# Swapping side chains on a nanobody against ribonuclease VapC

The target is ribonuclease VapC from TACK group archaea: MVVVETDILVSLILSTEKHHREVVEIVKRVRPLALSPYSLVELDLLVSSRRIVVRDLEQFYRELSELLEFYGIRVLTPSPSHLAIAQSLRERYSITYFDSLHAATAIAQRDTLASYDRSYSRIEELRWIYPAKLLVESP

The starting binder is a nanobody: EVQLVESGGGLVQAGGSLRLSCVASGIDLSLHLMAWYRQPPGNERDWVATILLGITNYADSVKGRFTVSRDNAKNTLYLQMNSLEPEDTATYYCWDEFRDIWGQGTLVTVSS

Co-folded model of the target and the binder:
């Protein structure tokens, strides 16, 4: 299974993002996909800080739920084990708080993390893939 | 078979208003990105507006004058065009990003 995080999610929902069209193709062709549960919190922070402007927050989140269901993107369950792994990653690697949680989620699932952030490549325990490569050999 | 059908075009005087409609047939209109484009006579197709999850974006030339909206119950995308200018004269097309399909277009002519 491929785990995606906030950067893929934002690229999917904002048509002005550099990678929007590529991410649309990824979610159409790559199944199954999973979303880091911490990306929902990270997205909500972007919205509440007005980095992403929405007129009706309640309706936005209802429609987002329908969109994720339509693409078969499963939101993974948060776990204290993710926090434990993330803490260990932050002690050994120079990565941010949310990046450590996304990586920990993929590691705990024994899944591959897809993200445009190449800094994930430094994490030994993590299988990381640059998103464009998913379209070369889509299952 | 999926089809998009635009309507509501016509002749209008500068400063006037029109509302364009785009009705999806053969399937229900989804929550995916929908867009309006326009093709002025003798020119290429230009982006006008997009809507995705209620987030709207507009070309600079139409900001404040045009409004895109969606009615899921009617399976219809709208473009409300106000304060029309002769430069808005074009054939207007709707586009569904998910299916990469276009409508046939509806002509808008704005006279001075």
């Amino acid at each position: 299974m491929v785990v995606v995080e906030t950067d893929i999610l934002v690229s999917l929902i904002l048509s002005t993002e550099k990678h929007h069209r590529e991410v649309v193709e990824i979610v159409k062709r790559v199944r199954p996909l999973a979303l880091s549960p911490y990306s929902l919190v990270e997205l909500d922070l972007l919205v509440s800080s007005r980095r992403i402007v929405v007129r009706d927050l309640e309706q936005f989140y209802r429609e987002l739920s329908e969109l994720l269901e339509f693409y078969g993107i499963r939101v993974l369950t948060p776990s204290p084990s993710h926090l434990a792994i993330a803490q260990s990653l932050r002690e050994r690697y120079s990565i941010t708080y949310f990046d450590s949680l996304h990586a920990a989620t993929a590691i705990a699932q024994r899944d591959t993390l897809a993200s445009y952030d190449r800094s994930y490549s430094r994490i030994e325990e993590l299988r990381w893939i640059y998103p464009a490569k998913l379209l070369v050999e889509s299952p | 078979e999926v089809q998009l059908v635009e309507s509501g075009g016509g002749l209008v005087q500068a400063g006037g208003s029109l509302r364009l409609s785009c009705v999806a047939s053969g399937i229900d209109l989804s929550l995916h990105l929908m867009a309006w484009y326009r093709q002025p006579p003798g020119n290429e197709r230009d982006w006008v507006a997009t809507i995705l999850l209620g987030i709207t974006n507009y070309a600079d030339s139409v900001k404040g004058r045009f409004t895109v909206s969606r009615d899921n119950a009617k399976n219809t995308l709208y473009l409300q065009m106000n304060s029309l200018e002769p430069e808005d004269t074009a054939t207007y097309y709707c586009w569904d990003e998910f299916r990469d399909i276009w409508g046939q277009g509806t002509l808008v002519t704005v006279s001075s």

The site combines helical residues, including hydrophobic Ile13, Phe60, Leu64, Leu67, Phe70 and Tyr71, with loops at 14–16 and 52–54. Polar His20, Arg21, Lys28, Glu63 and Glu66 also line it. All three binder CDRs reach this surface. Numbering is sequential along each chain, rather than following an antibody scheme.

Every structure and binding verdict here is computed, not measured. Each mutant is built on and compared with the reference, the best design so far.

1. Does p.Leu33Phe + p.Leu52Lys disrupt association with the target? Yes, predicted association suffers severely. In the reference, binder Leu33 in CDR1 rests on target Ser15, and binder Leu52 in CDR2 on target Ile13. The mutant has no reliable pose to inspect. A bulkier ring or a charge beside a hydrophobic residue could each be responsible.

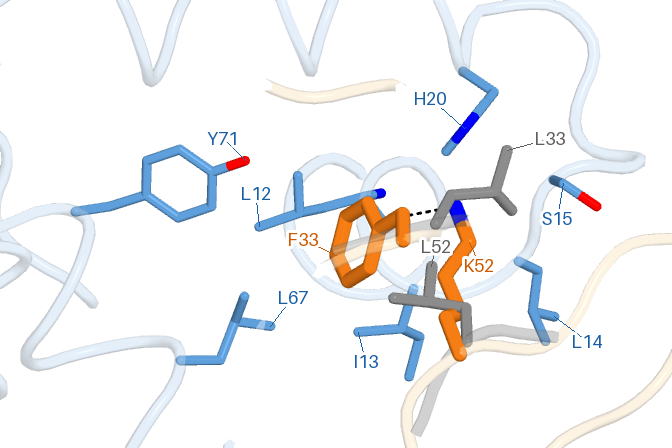
The p.Leu33Phe + p.Leu52Lys swaps near target Ile13 and Ser15, with old side chains gray, new ones orange and target residues blue. The close-ups each come from a single predicted structure, whose polar contacts are dashed; the text follows the consensus of the predictions, so the two can differ.

2. Does p.Thr50Asn + p.Glu97Tyr strengthen the binder's hold? No, modelled binding gets much weaker. Binder Thr50 in CDR2 hydrogen-bonds to target Ser15, while Glu97 in CDR3 lies against target His20 and hydrogen-bonds to it. Both replacements can form hydrogen bonds, but perhaps not with the necessary geometry. The mutant's placement is too uncertain to tell.

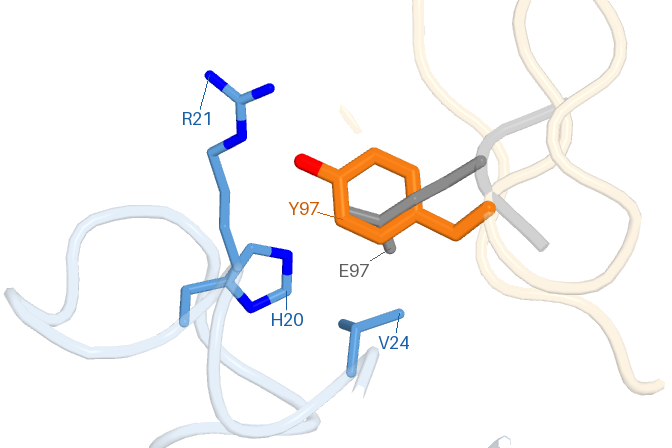
The p.Glu97Tyr swap beside target His20, Arg21 and Val24.

3. Is p.His32Phe better, worse or a tie? Better, by prediction. This CDR1 position lies against target Phe70 both before and after the swap. The partner is unchanged, so the likely advantage is chemical: a nonpolar ring suits an aromatic neighbor and is easier to take out of water than histidine. This mutant becomes the reference.

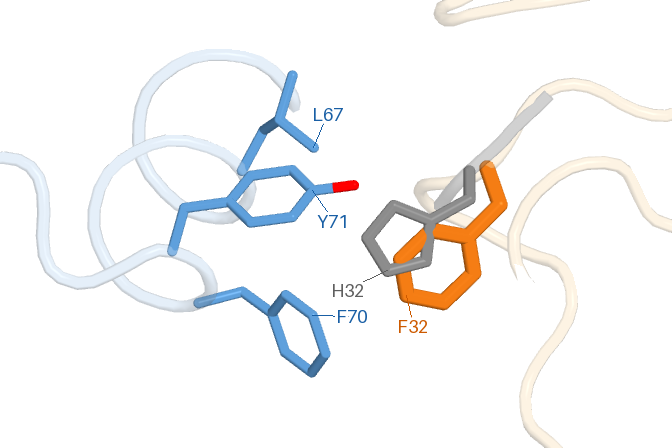
The p.His32Phe swap with target Leu67, Phe70 and Tyr71.

4. Does p.Phe32Trp + p.Ile55Tyr send binding up, down or leave it flat? Predicted binding goes far down. Binder Phe32 meets target Phe70, and Ile55 in CDR2 nestles against target Leu14 and Val54. Both swaps add bulk, so crowding is plausible, but without a dependable pose neither can be singled out.

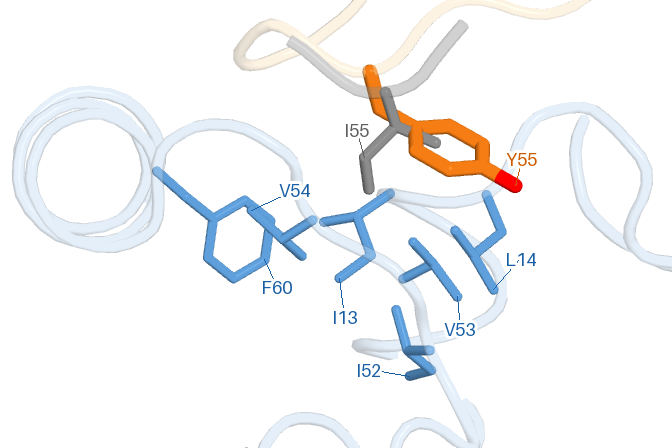
The p.Ile55Tyr swap near target Leu14, Val54 and Phe60.

5. Is p.Ser30Ala + p.Phe98Glu a gain, a loss or a wash? A computed wash. Binder position 30 only grazes target Glu63 either way. In CDR3, Glu98 keeps the backbone hydrogen bond and packing with target Lys28, but trades phenylalanine's packing on target Phe70 and Tyr71 for a hydrogen bond to Tyr71. Binder Leu31 also reaches target Glu63. The new contacts may offset the lost ones, and the reference stays.

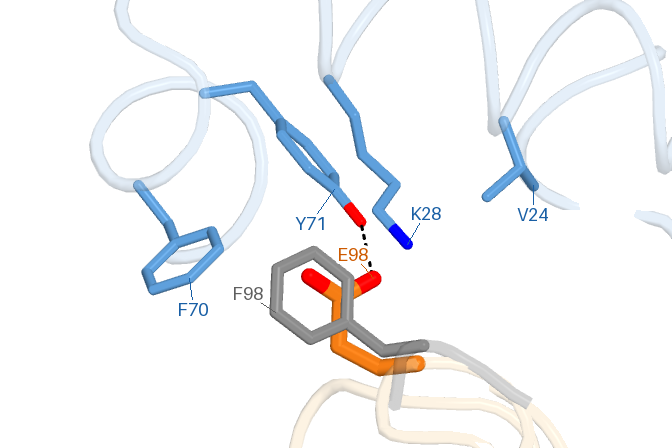
The p.Phe98Glu swap among target Lys28, Phe70 and Tyr71.

6. Does p.Glu97Gly + p.Phe98Leu disrupt association? Yes, heavily, according to the model, which finds no convincing pose. In the reference, binder Glu97 engages target His20 and forms a salt bridge with Arg21, while binder Phe98 spans target Lys28, Phe70 and Tyr71. Glycine removes the acid and may loosen CDR3 just as leucine shrinks its neighbor.

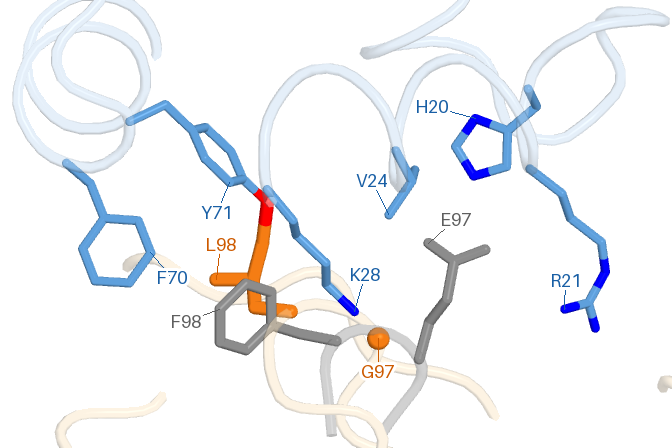
The p.Glu97Gly + p.Phe98Leu swaps facing target His20, Arg21, Lys28, Phe70 and Tyr71.

7. Does p.Leu31Gln + p.Glu97Lys tighten the grip? No, expected binding is far weaker, with no trustworthy pose. Binder Leu31 in CDR1 normally leans on target Glu66 and Leu67, and glutamine makes that contact more polar. Lysine at 97 puts a positive charge where an acid paired with target Arg21. Repulsion is a reasonable suspect, though the swaps are not separated.

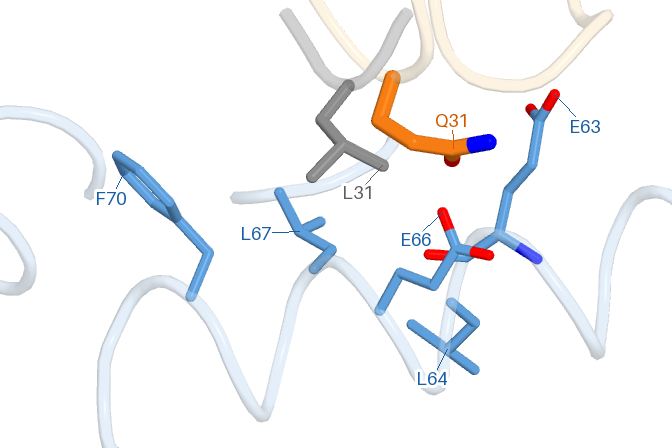
The p.Leu31Gln swap, overlaid on the earlier design's pose, near target Glu63, Glu66 and Leu67.

8. Does p.Phe32Leu + p.Asn57His come out better, worse or tied? Worse, in the prediction. Binder Leu32 leaves target Phe70 and only brushes Tyr71. In CDR2, His57 keeps asparagine's contact with target Thr16 and adds a hydrogen bond to Ser15. Other contacts shuffle: binder Tyr37 gains a hydrogen bond to target Arg21, while binder Phe98 also loses target Phe70. Uncovering that ring may cost more than the new bonds repay.

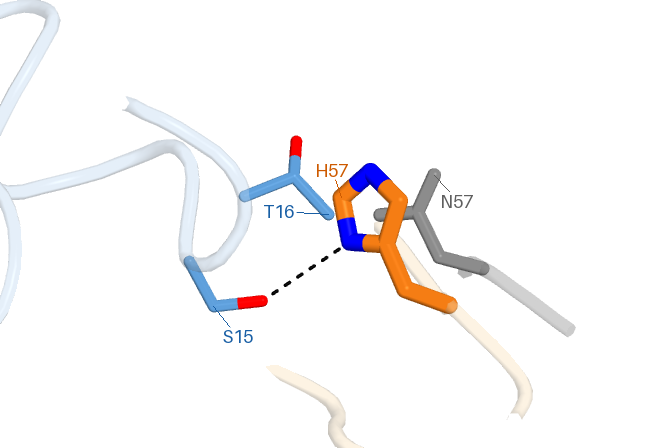
The p.Asn57His swap beside target Ser15 and Thr16.

9. Up, down or flat for p.Asp28Ile + p.Leu29Ile? Up, as computed. Neither CDR1 position touches the target consistently, before or after, so contacts do not explain the gain. The branched side chains might help shape the loop, but that is conjecture. Both swaps enter the reference.

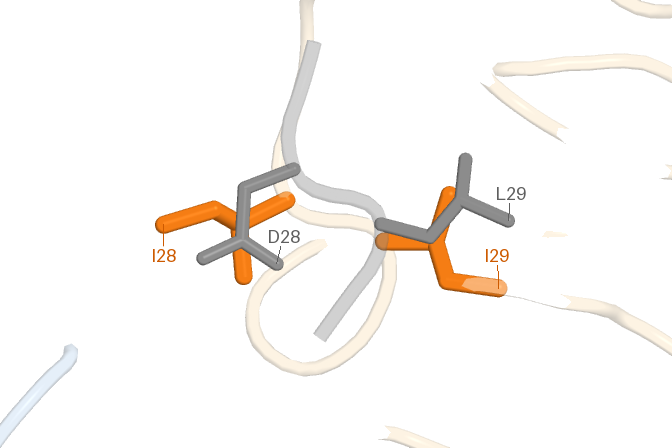
The p.Asp28Ile + p.Leu29Ile swaps, with no target residue close enough to draw.

10. What about p.Phe98Leu alone: gain, loss or wash? A large predicted loss. The binder's backbone hydrogen bond to target Lys28 survives, as does the contact with Tyr71, but packing against Lys28 and Phe70 disappears. In this setting, the smaller side chain seems to cover less of the patch.

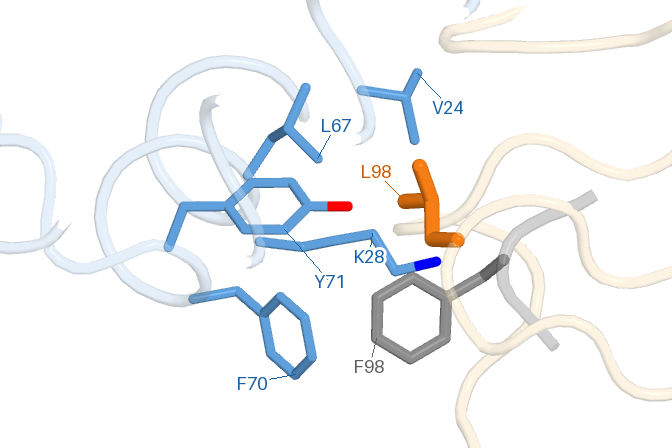
The p.Phe98Leu swap near target Lys28, Phe70 and Tyr71.

11. Does p.Phe32His + p.Phe98Leu disrupt association? Yes, modelled association is weakened. Binder His32 still meets target Phe70, and Leu98 this time retains all of phenylalanine's partners, so the contacts offer no clear explanation. The drop is smaller than with p.Phe98Leu alone, although histidine was the poorer choice at 32 earlier. These positions share target Phe70 and may influence each other.

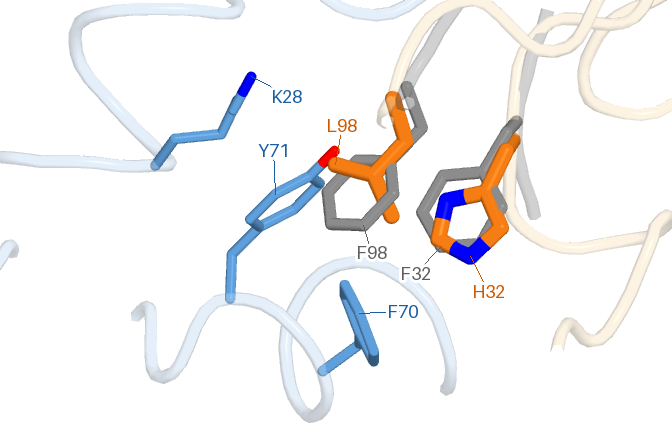
The p.Phe32His + p.Phe98Leu swaps around target Lys28, Phe70 and Tyr71.

12. Does p.Phe98Leu + p.Arg99Asn strengthen the hold? Yes, predicted binding is stronger. Binder Leu98 keeps the backbone hydrogen bond and packs against target Lys28, Phe70 and Tyr71. Binder Phe32 adds target Leu67 and Tyr71, while binder Leu31 shifts from target Leu67 to Glu63. The only difference from mutant 10 is Asn99, so it accounts for the turnaround, despite neither arginine nor asparagine making lasting target contact. It may alter how CDR3 sits, or help by removing positive charge. The pair joins the reference.

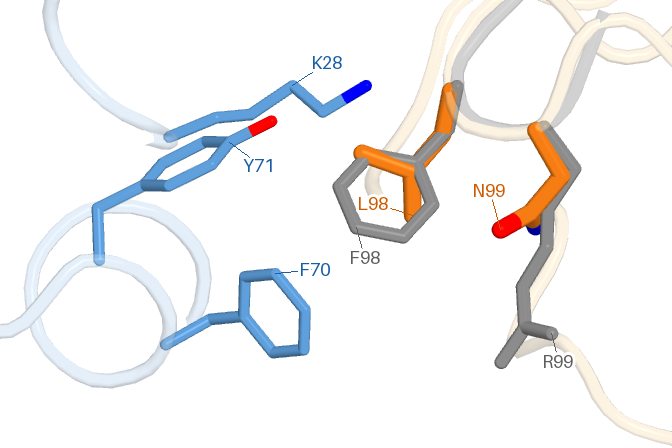
The p.Phe98Leu + p.Arg99Asn swaps with target Lys28, Phe70 and Tyr71.

13. Better, worse or a tie for p.Leu31Phe? Much worse, the model says. The ring keeps leucine's contacts with target Glu63 and Glu66 and extends to Leu67 and Phe70, while binder Asn57 picks up target Thr16. Those additions do not explain a loss. The ring may intrude on the patch binder Phe32 already occupies: touching more need not mean fitting better.

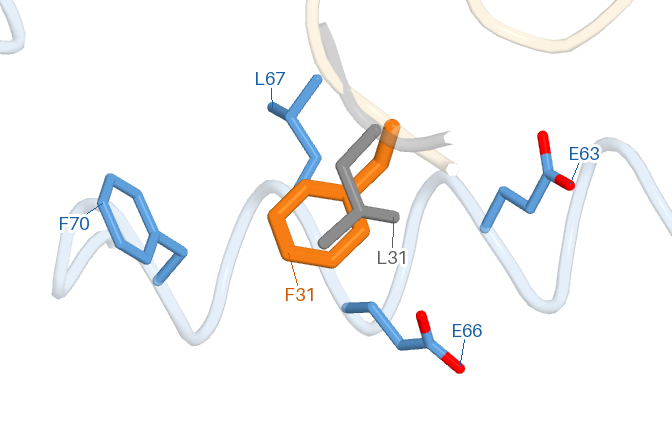
The p.Leu31Phe swap against target Glu63, Glu66, Leu67 and Phe70.

14. Is binding up, down or flat with p.Ser30Pro + p.Leu53Met? Sharply down, by computation. Binder Pro30 loses serine's faint contact with target Glu63. In CDR2, Met53 meets the same target residues as leucine: Ile13, Phe60, Glu63 and Leu64. Nearby, binder Leu52 gains target Leu14 and Ser15, but binder Ile55 loses target Val54. Proline may constrain CDR1 awkwardly, or flexible methionine may fit the pocket less snugly.

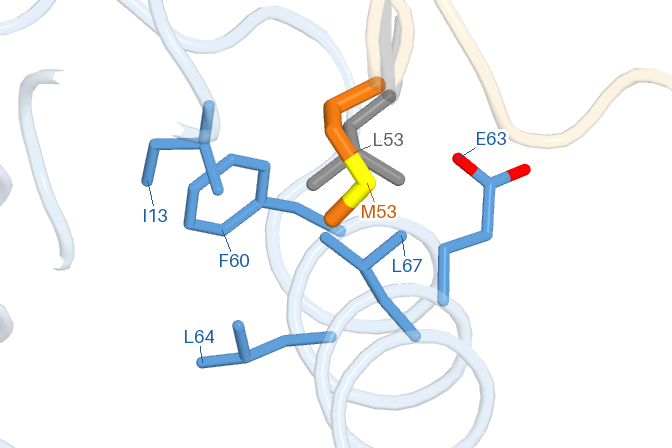
The p.Leu53Met swap among target Ile13, Phe60, Glu63 and Leu64.

15. Does p.Leu31Ser amount to a gain, a loss or a wash? A predicted loss. Where leucine packed against target Glu63 and Glu66, serine hydrogen-bonds to Glu66 and the Glu63 backbone, and touches Glu63 and Leu67. Binder Leu33 gains target His20, but binder framework Arg70 loses its salt bridge to target Glu63. The new hydrogen bonds apparently cannot replace that bridge and leucine's nonpolar bulk.

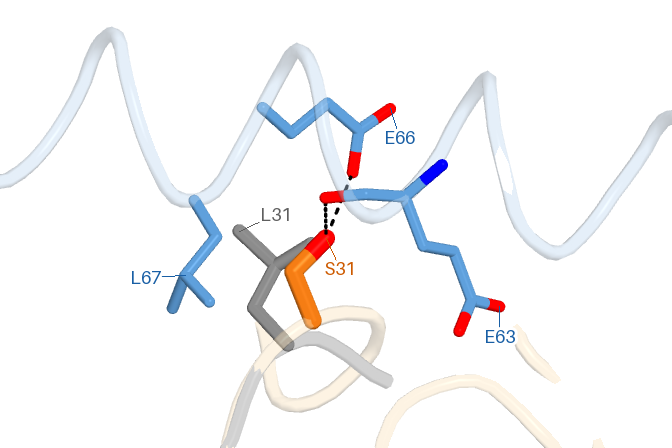
The p.Leu31Ser swap beside target Glu63, Glu66 and Leu67.

16. Does p.Leu31Tyr + p.Leu52Ile disrupt association? Yes, computed association is poorer. Binder Tyr31 keeps target Glu66 but loses Glu63, while Ile52 touches target Ile13 just as leucine did. Binder Asn57 gains target Thr16, and binder Leu98 stops packing on target Lys28. A ring may again fit poorly at 31, though the swap at 52 could contribute.

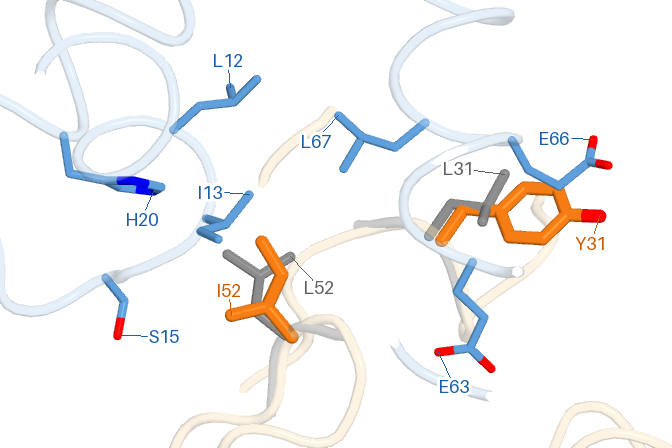
The p.Leu31Tyr + p.Leu52Ile swaps near target Ile13, Glu63 and Glu66.

17. Does p.Phe32Tyr + p.Leu53Ile firm up the hold? No, predicted binding is much weaker. Binder Tyr32 retains target Phe70 but loses Leu67 and Tyr71, while Ile53 keeps leucine's partners and adds target Leu67. Despite small gains elsewhere, binder Leu31 loses target Glu63 and binder Ile55 loses target Val54. Either the added hydroxyl or the altered branching could be unsettling the fit.

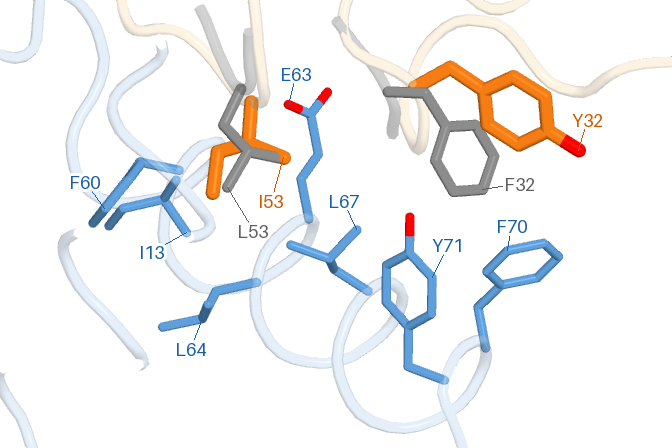
The p.Phe32Tyr + p.Leu53Ile swaps with target Ile13, Phe60, Leu67, Phe70 and Tyr71.

The best design is mutant 12, carrying p.Asp28Ile + p.Leu29Ile + p.His32Phe + p.Phe98Leu + p.Arg99Asn. It has a confidently modelled interface and is predicted to bind far better than the start.

Its sequence is: EVQLVESGGGLVQAGGSLRLSCVASGIIISLFLMAWYRQPPGNERDWVATILLGITNYADSVKGRFTVSRDNAKNTLYLQMNSLEPEDTATYYCWDELNDIWGQGTLVTVSS

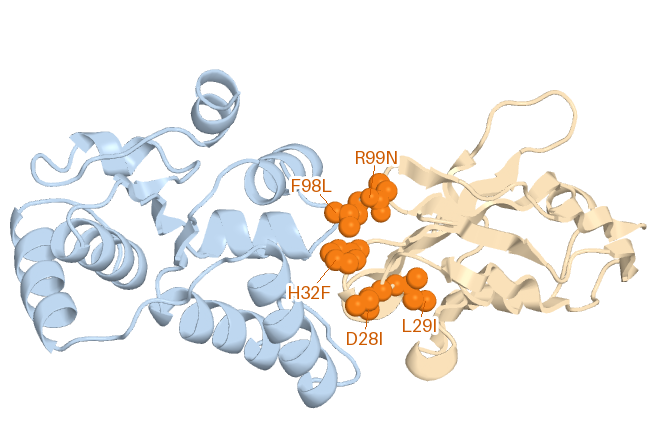
The final complex, with the target pale blue, the binder pale orange and side chains that differ from the start as orange spheres.

For this target, the predictions favor well-fitted hydrophobic side chains supported by a few polar contacts. Binder Phe32 covers target Leu67, Phe70 and Tyr71. Binder Leu53 fills the pocket formed by target Ile13, Phe60, Glu63 and Leu64, with binder Leu33, Leu52 and Ile55 alongside. At binder 31, leucine is preferred over both a large ring and small, polar serine.

The polar contacts to preserve run from binder Glu97 to target His20, from binder framework Arg70 and Asn72 to target Glu63, and from the backbone of binder 98 to target Lys28. The side chain at 98 depends on context, with leucine favored only alongside Asn99. That asparagine and the isoleucine pair at 28 and 29 help without steady target contact.

The predictions discourage removing the acid at 97, enlarging 33 or 55, charging 52 and reshaping 53, though each was tried only with a second swap. They also warn against choosing a mutant simply because it touches more of the target.